Designing a minibinder against a Nudix hydrolase domain

Our starting design is a helical minibinder of 85 residues, set against a Nudix hydrolase domain-containing protein from the bacterial candidate phyla. All structures and binding effects here are predicted rather than measured, and they may be mistaken.

The target: MQLLKIIKHSDLFLPYNSESKEEVKIRKAARTVVFDNDNKIALLKVTNHNYHKLPGGGVEEGEDLAKALEREAMEEIGCKILVTAEIGKIIEHRDEWNLKQESYCYLAKLVGEKGQPDFTEKEMNDGFEIVWVSLDEAIEKLEKDLPDSHEGKFIKVRDLCFIKEAKKII

The starting binder: GLTPEQRERASAAFAEFRARKQKDIERRPDRFDPERRRKIARMLRLMEDFIEGRLPSSELRAAMNDFVNYFDDDLDDFAYLLNLR

A model of the two together, with the target as the first chain:
Amino acid sequence: MQLLKIIKHSDLFLPYNSESKEEVKIRKAARTVVFDNDNKIALLKVTNHNYHKLPGGGVEEGEDLAKALEREAMEEIGCKILVTAEIGKIIEHRDEWNLKQESYCYLAKLVGEKGQPDFTEKEMNDGFEIVWVSLDEAIEKLEKDLPDSHEGKFIKVRDLCFIKEAKKII
Amino acid sequence: GLTPEQRERASAAFAEFRARKQKDIERRPDRFDPERRRKIARMLRLMEDFIEGRLPSSELRAAMNDFVNYFDDDLDDFAYLLNLR
């Protein structure tokens, strides 16, 4: 999968010096730009931290990327999806977590009807809401986002890059 | 070691985190087989041991790396405890 961007901690924050010499942990995640039947894509609005993100999350033990994406789509937007193309890969160096995150993003289409998400308590406390918007509206929303969390600042850069790349492909 | 003020903040954050995990298990039992429940219980004990000064931050960070694929939405809570100022 094509590497689209590397997002370093120093791109977003002052340098972080870990006192630990432990090996950097690598985490794989699957994400999607999924179109419904009205040519809208799904975003998750993180209401209490002022940003939007694409559906997706980490690959769990015993999963490949495809299974992780299927599970995350059901959990976060209540939808079955069909992957139609690869968008690309983004690497994040989250130095405060001693973490290298590799996000693999896919184009997809909605299969069947929209259902209900199954949010965790943390997601409910963060004010997760599903919004379906045009791809151009999604770009505008992420460009205007003002995340107040370290995670949100990485996500804004990452997911905006994925959505813009999706626009080039379609 | 944590200062008394740091420990107070950490203990409050841990209580909230623990309550969220308990509610997640109650509301989503199909997502929490016995192995996953054991890992959550171990994680909670390690976080508490760190807060109480029985576990150094390097050991909590190492343990977190073992759990990253199970606790994806919990990374901010770990980062908070590991970076108390």

The binder's first helix lies along target residues Phe119 to Lys122. Just beyond it, binder Arg28, Arg31 and Arg36 reach an acidic patch formed by the target's Glu60, Glu75 and Asp118. The third helix and the loop after it meet target Lys25 and Arg27, while the fourth helix rests on target Trp97.

How would you describe the impact of Arg31→Glu on binding? Strongly negative, according to the prediction. In a binder loop, Arg31 forms salt bridges with target Glu60 and Glu75, despite lying near target Arg71. Glutamate probably turns that attraction into repulsion, and the mutant cannot be placed reliably on the target.

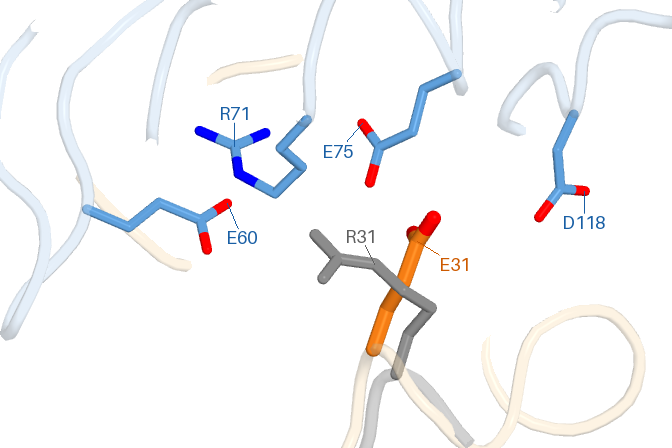
Arg31→Glu laid onto the earlier design's pose, with the old side chain gray, the new one orange and target Glu60, Arg71, Glu75 and Asp118 blue. Here and below, any dashes link polar atoms that lie close in one sampled model; only those that persist from model to model count as bonds in the text.

Does Arg31→Gln make the starting design bind better? No, it is predicted to bind far worse, again with no dependable pose. Glutamine is neutral and can form hydrogen bonds, but cannot replace the salt bridges. Avoiding repulsion is apparently not enough: this position seems to need the positive charge.

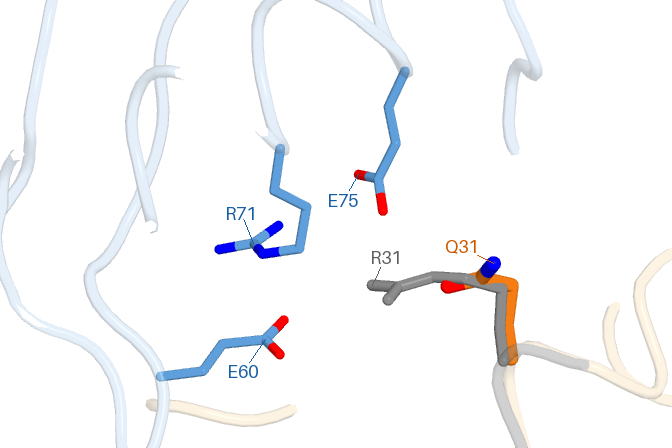
Arg31→Gln beside target Glu60, Arg71 and Glu75.

Does the Ala79→Arg mutant bind more tightly than the starting design? Yes, it is modelled to bind more tightly, and it becomes the best design so far. In the fourth helix, alanine rests against target Trp97. The longer arginine reaches target Glu96 and His150, and its salt bridge with Glu96 plausibly drives the gain. Other contacts adjust too, with binder Arg61 gaining a hydrogen bond to target Tyr16 and binder Asp73 losing its own to target Thr120.

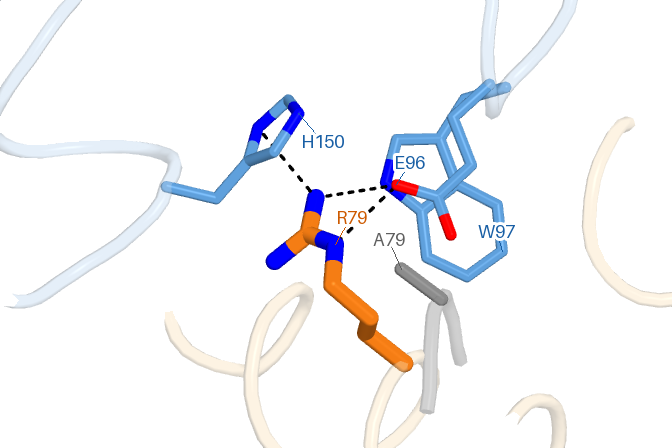
Ala79→Arg with target Glu96, Trp97 and His150.

With Arg79 carried forward, is binder Arg27→Phe predicted to strengthen or weaken binding? To weaken it greatly. This first-helix arginine pairs with target Asp118 and hydrogen-bonds to the backbone of target Phe119. A phenyl ring offers neither charge nor a hydrogen-bond donor, which may be why no convincing complex emerges.

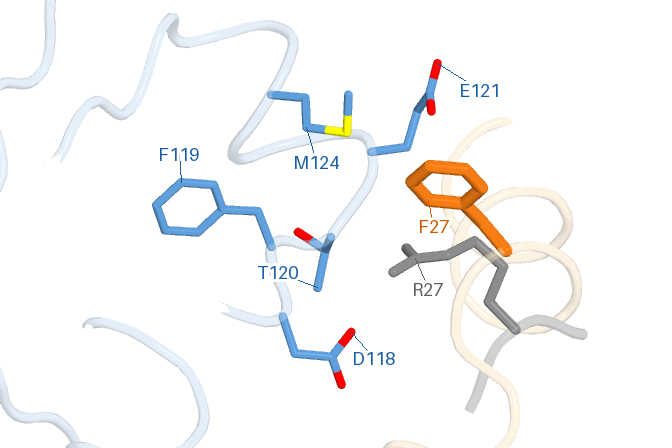
Binder Arg27→Phe among target Asp118, Phe119, Thr120, Glu121 and Met124.

What effect would you expect from Asp24→Thr? A strongly negative one is predicted, and the binder's placement becomes uncertain. Asp24, in the first helix, sits near the like charge of target Glu121, but it also hydrogen-bonds to that residue's backbone and fits against it and target Thr120. Branched, neutral threonine probably cannot reproduce this fit.

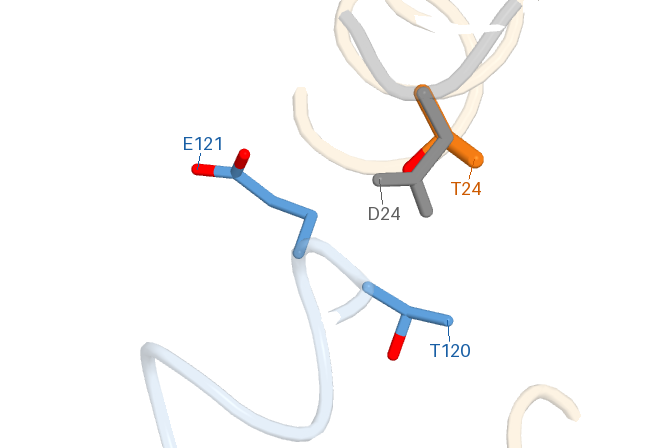
Asp24→Thr next to target Thr120 and Glu121.

Does Asp74→Asn improve binding? No, computed binding is far worse, with no trustworthy pose. This binder loop residue has no consistent contact with the target to begin with, so the contacts do not explain the loss.

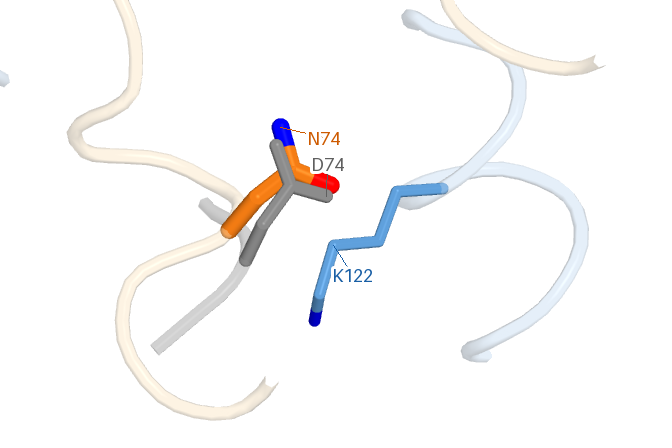
Asp74→Asn near target Lys122.

Does the Asp76→Asn mutant hold the target more tightly than the best design so far? No, predicted binding is weaker. In the fourth helix, Asp76 lies near the like charge of target Glu151, whereas asparagine leans on target Trp97. But the binder shifts: its Arg61 loses hydrogen bonds to target Tyr16 and the Glu96 backbone, and its Asp66 loses a salt bridge to target Lys25. Those losses may outweigh the local relief.

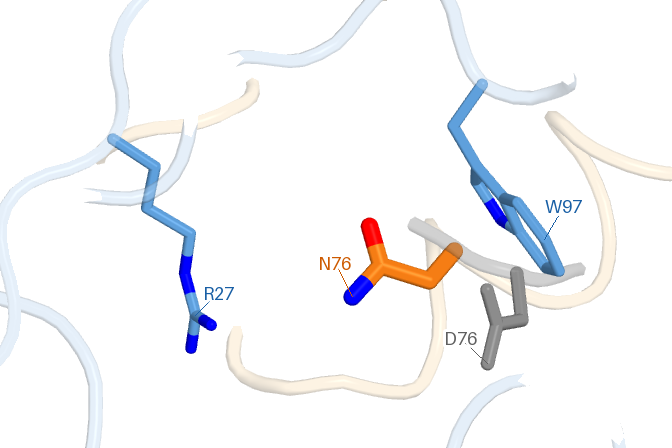
Asp76→Asn with target Arg27 and Trp97, the old binder laid onto the new pose.

Should we expect Asp73→Gln to strengthen or weaken binding? It is predicted to weaken it. This loop edit removes a negative charge near target Glu123, but glutamine only grazes target Lys122. The binder shifts again, its Arg61 losing the same hydrogen bonds and its Val68 leaving target Leu99. Easing a local repulsion seems once more to cost contacts elsewhere.

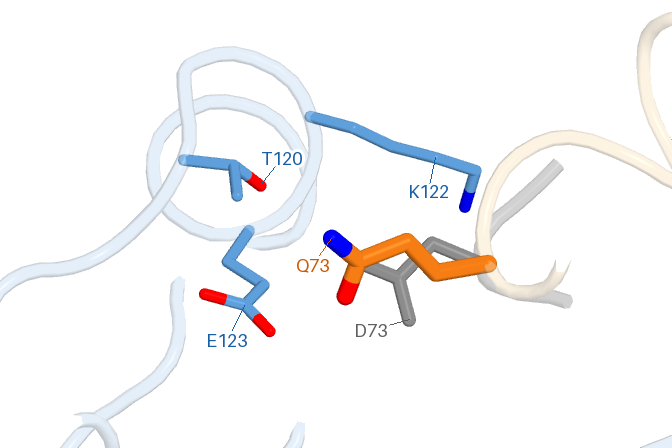
Asp73→Gln beside target Thr120, Lys122 and Glu123.

How would you judge the impact of Arg20→Asp? Negative, the prediction says. In the first helix, Arg20 lies against target Glu121 and Lys122. Aspartate gains a hydrogen bond to target Asn125, but gives up Lys122 and brings a like charge to Glu121. More distant contacts also go, including binder Arg27 with target Asp118 and binder Leu75 with target Trp97, so the cost may not be local.

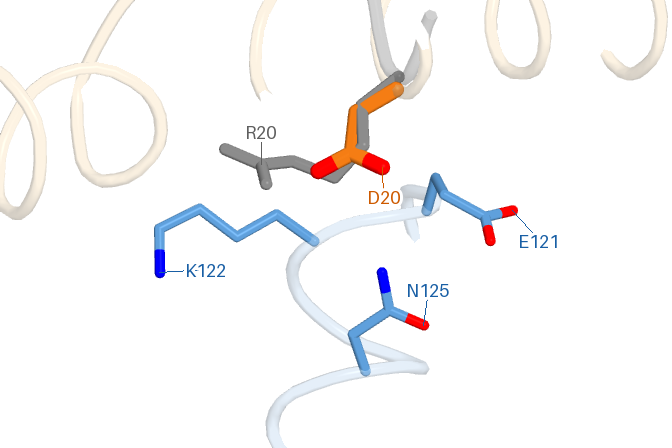
Arg20→Asp with target Glu121, Lys122 and Asn125.

Does Val68→Ile make for a better binder? Yes, predicted binding goes up, and the edit is kept alongside Arg79. Valine in the third helix touches target Leu99, while isoleucine also reaches target Lys25 and Trp97. Its extra carbon probably fills space against the nonpolar parts of these side chains.

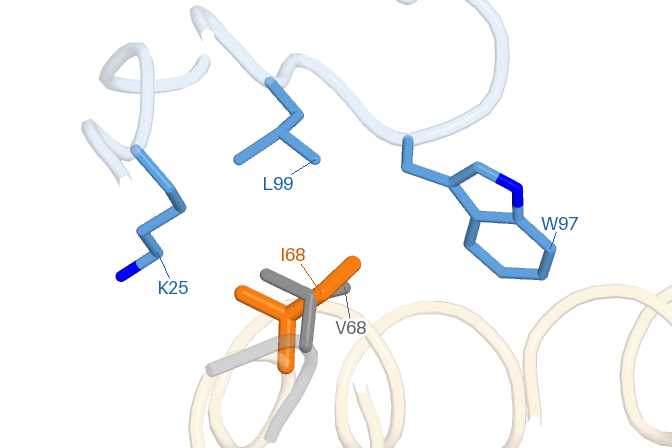
Val68→Ile among target Lys25, Trp97 and Leu99.

Does the Met64→Ile mutant bind more tightly than the best design so far? Yes, tighter binding is expected, and this edit is carried forward too. Either side chain sits against target Trp97 from the third helix. What changes is the neighbourhood: binder Asn65 now hydrogen-bonds to the backbone of target Trp97 and Asn98, and the backbone of binder Asp66 to target Lys25. The less flexible isoleucine may seat the helix better.

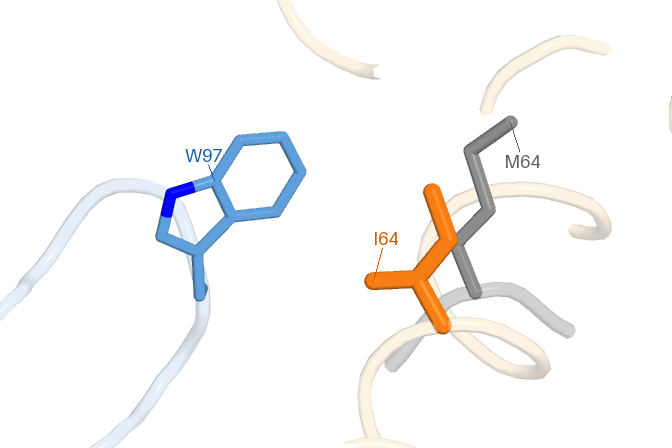
Met64→Ile against target Trp97.

Is Asn65→Gln predicted to strengthen or weaken binding? Neither; predicted binding stays about the same, so Asn65 remains. The longer side chain in the third helix trades those hydrogen bonds to the target backbone for packing against target Trp97. Binder Ile68 also picks up contact with that residue, while binder Asp77 loses a salt bridge to target Lys122. The changes appear to cancel.

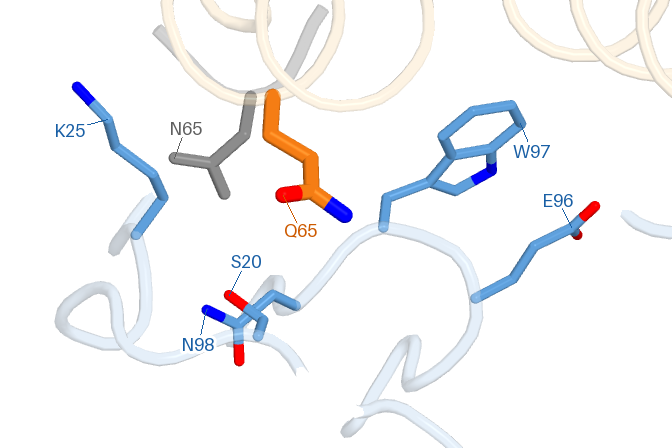
Asn65→Gln with target Ser20, Lys25, Glu96, Trp97 and Asn98.

What impact does Arg20→Asp have now that Ile64 and Ile68 are present? A negligible one is predicted, and Arg20 stays. Aspartate again gains target Asn125, leaves target Lys122 and sits by the like charge of target Glu121, but this time the other contacts hold. Perhaps the better-packed third helix helps the interface absorb the edit.

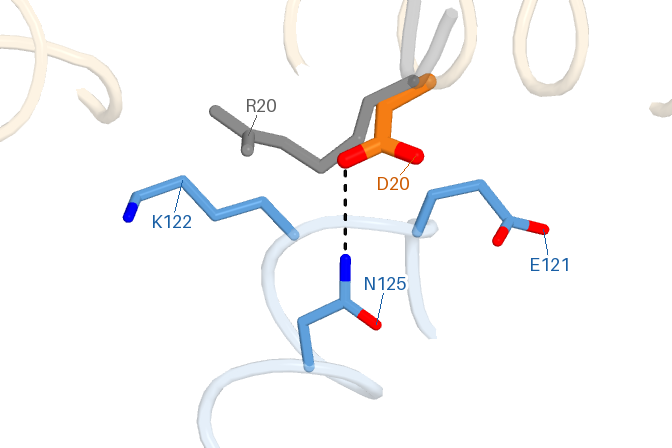
Arg20→Asp near target Glu121, Lys122 and Asn125.

Does Arg36→Lys help the binder bind? No, modelled binding is about the same, and the edit is not kept. From the second helix, either residue forms a salt bridge with target Glu60, suggesting that charge matters more here than the group carrying it.

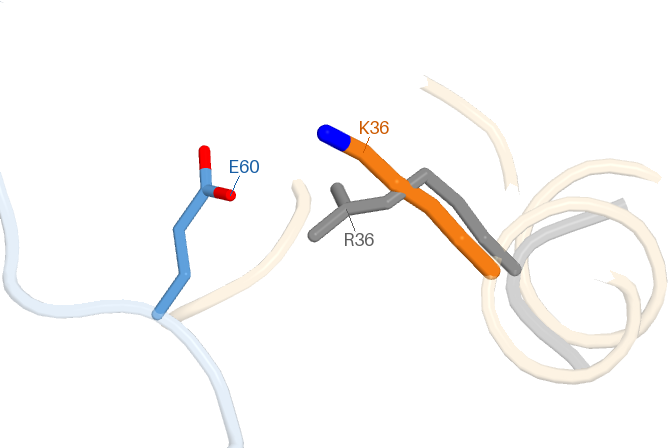
Arg36→Lys facing target Glu60.

Does the Asp72→Gly mutant bind more tightly than the best design so far? Yes, it is predicted to, and the edit is kept. Asp72, in the loop before the fourth helix, forms a salt bridge with target Arg27, which glycine scarcely reaches. However, binder Asp73 takes over that bridge and no longer lies close to target Glu123. Binder Asp76 gains a hydrogen bond to the backbone of target Glu151, though binder Tyr70 loses its own to target Glu61. Glycine's backbone freedom may let the loop settle more comfortably.

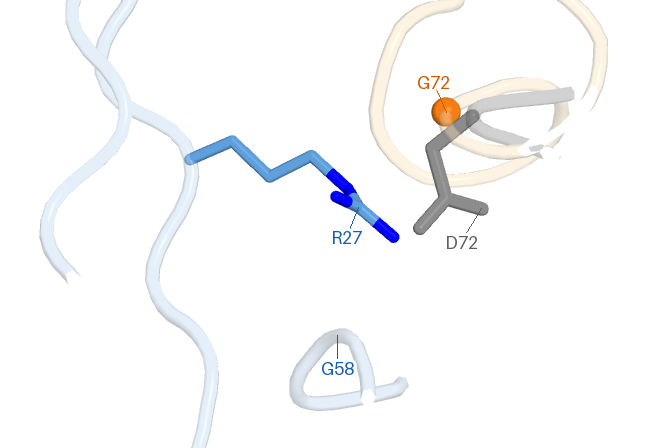
Asp72→Gly with target Arg27 and Gly58.

The best design overall carries Met64→Ile/Val68→Ile/Asp72→Gly/Ala79→Arg. It is predicted to bind far better than the starting design, and its interface is modelled with confidence.

Its sequence: GLTPEQRERASAAFAEFRARKQKDIERRPDRFDPERRRKIARMLRLMEDFIEGRLPSSELRAAINDFINYFGDDLDDFRYLLNLR

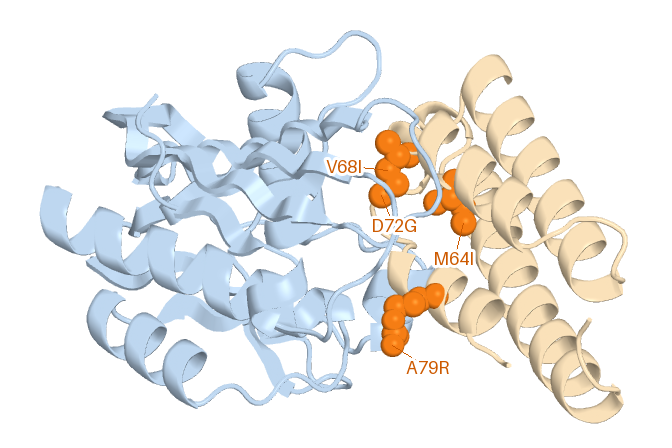
The whole final complex, with the target pale blue, the binder pale orange and the side chains that differ from the start as orange spheres.

So what does this target want from a binder? The predictions favor positive side chains facing its Glu60, Glu75 and Asp118, supplied by binder positions 27, 28, 31 and 36. Arginine is preferred over the replacements tried at 27 and 31, while lysine serves about as well at 36. They also favor aspartate at binder position 24, against the backbone of target Glu121.

Around target Trp97 and Leu99, the predictions favor hydrophobic packing, with isoleucine at binder positions 64 and 68, joined in the model by binder Leu75, Phe78 and Leu82. At the edge of that patch they favor arginine at binder position 79, reaching target Glu96 and His150. In the binder's loop they prefer glycine at 72, with Asp73 pairing with target Arg27.

They argue against neutralizing or reversing the charge of binder Arg31, putting phenylalanine at binder position 27, or making the neutral swaps tried at binder Asp24, Asp73, Asp74 and Asp76, even where an acid looks idle or lies near another acid. Aspartate at binder position 20 brings no predicted gain, and whether it does harm depends on the rest of the design.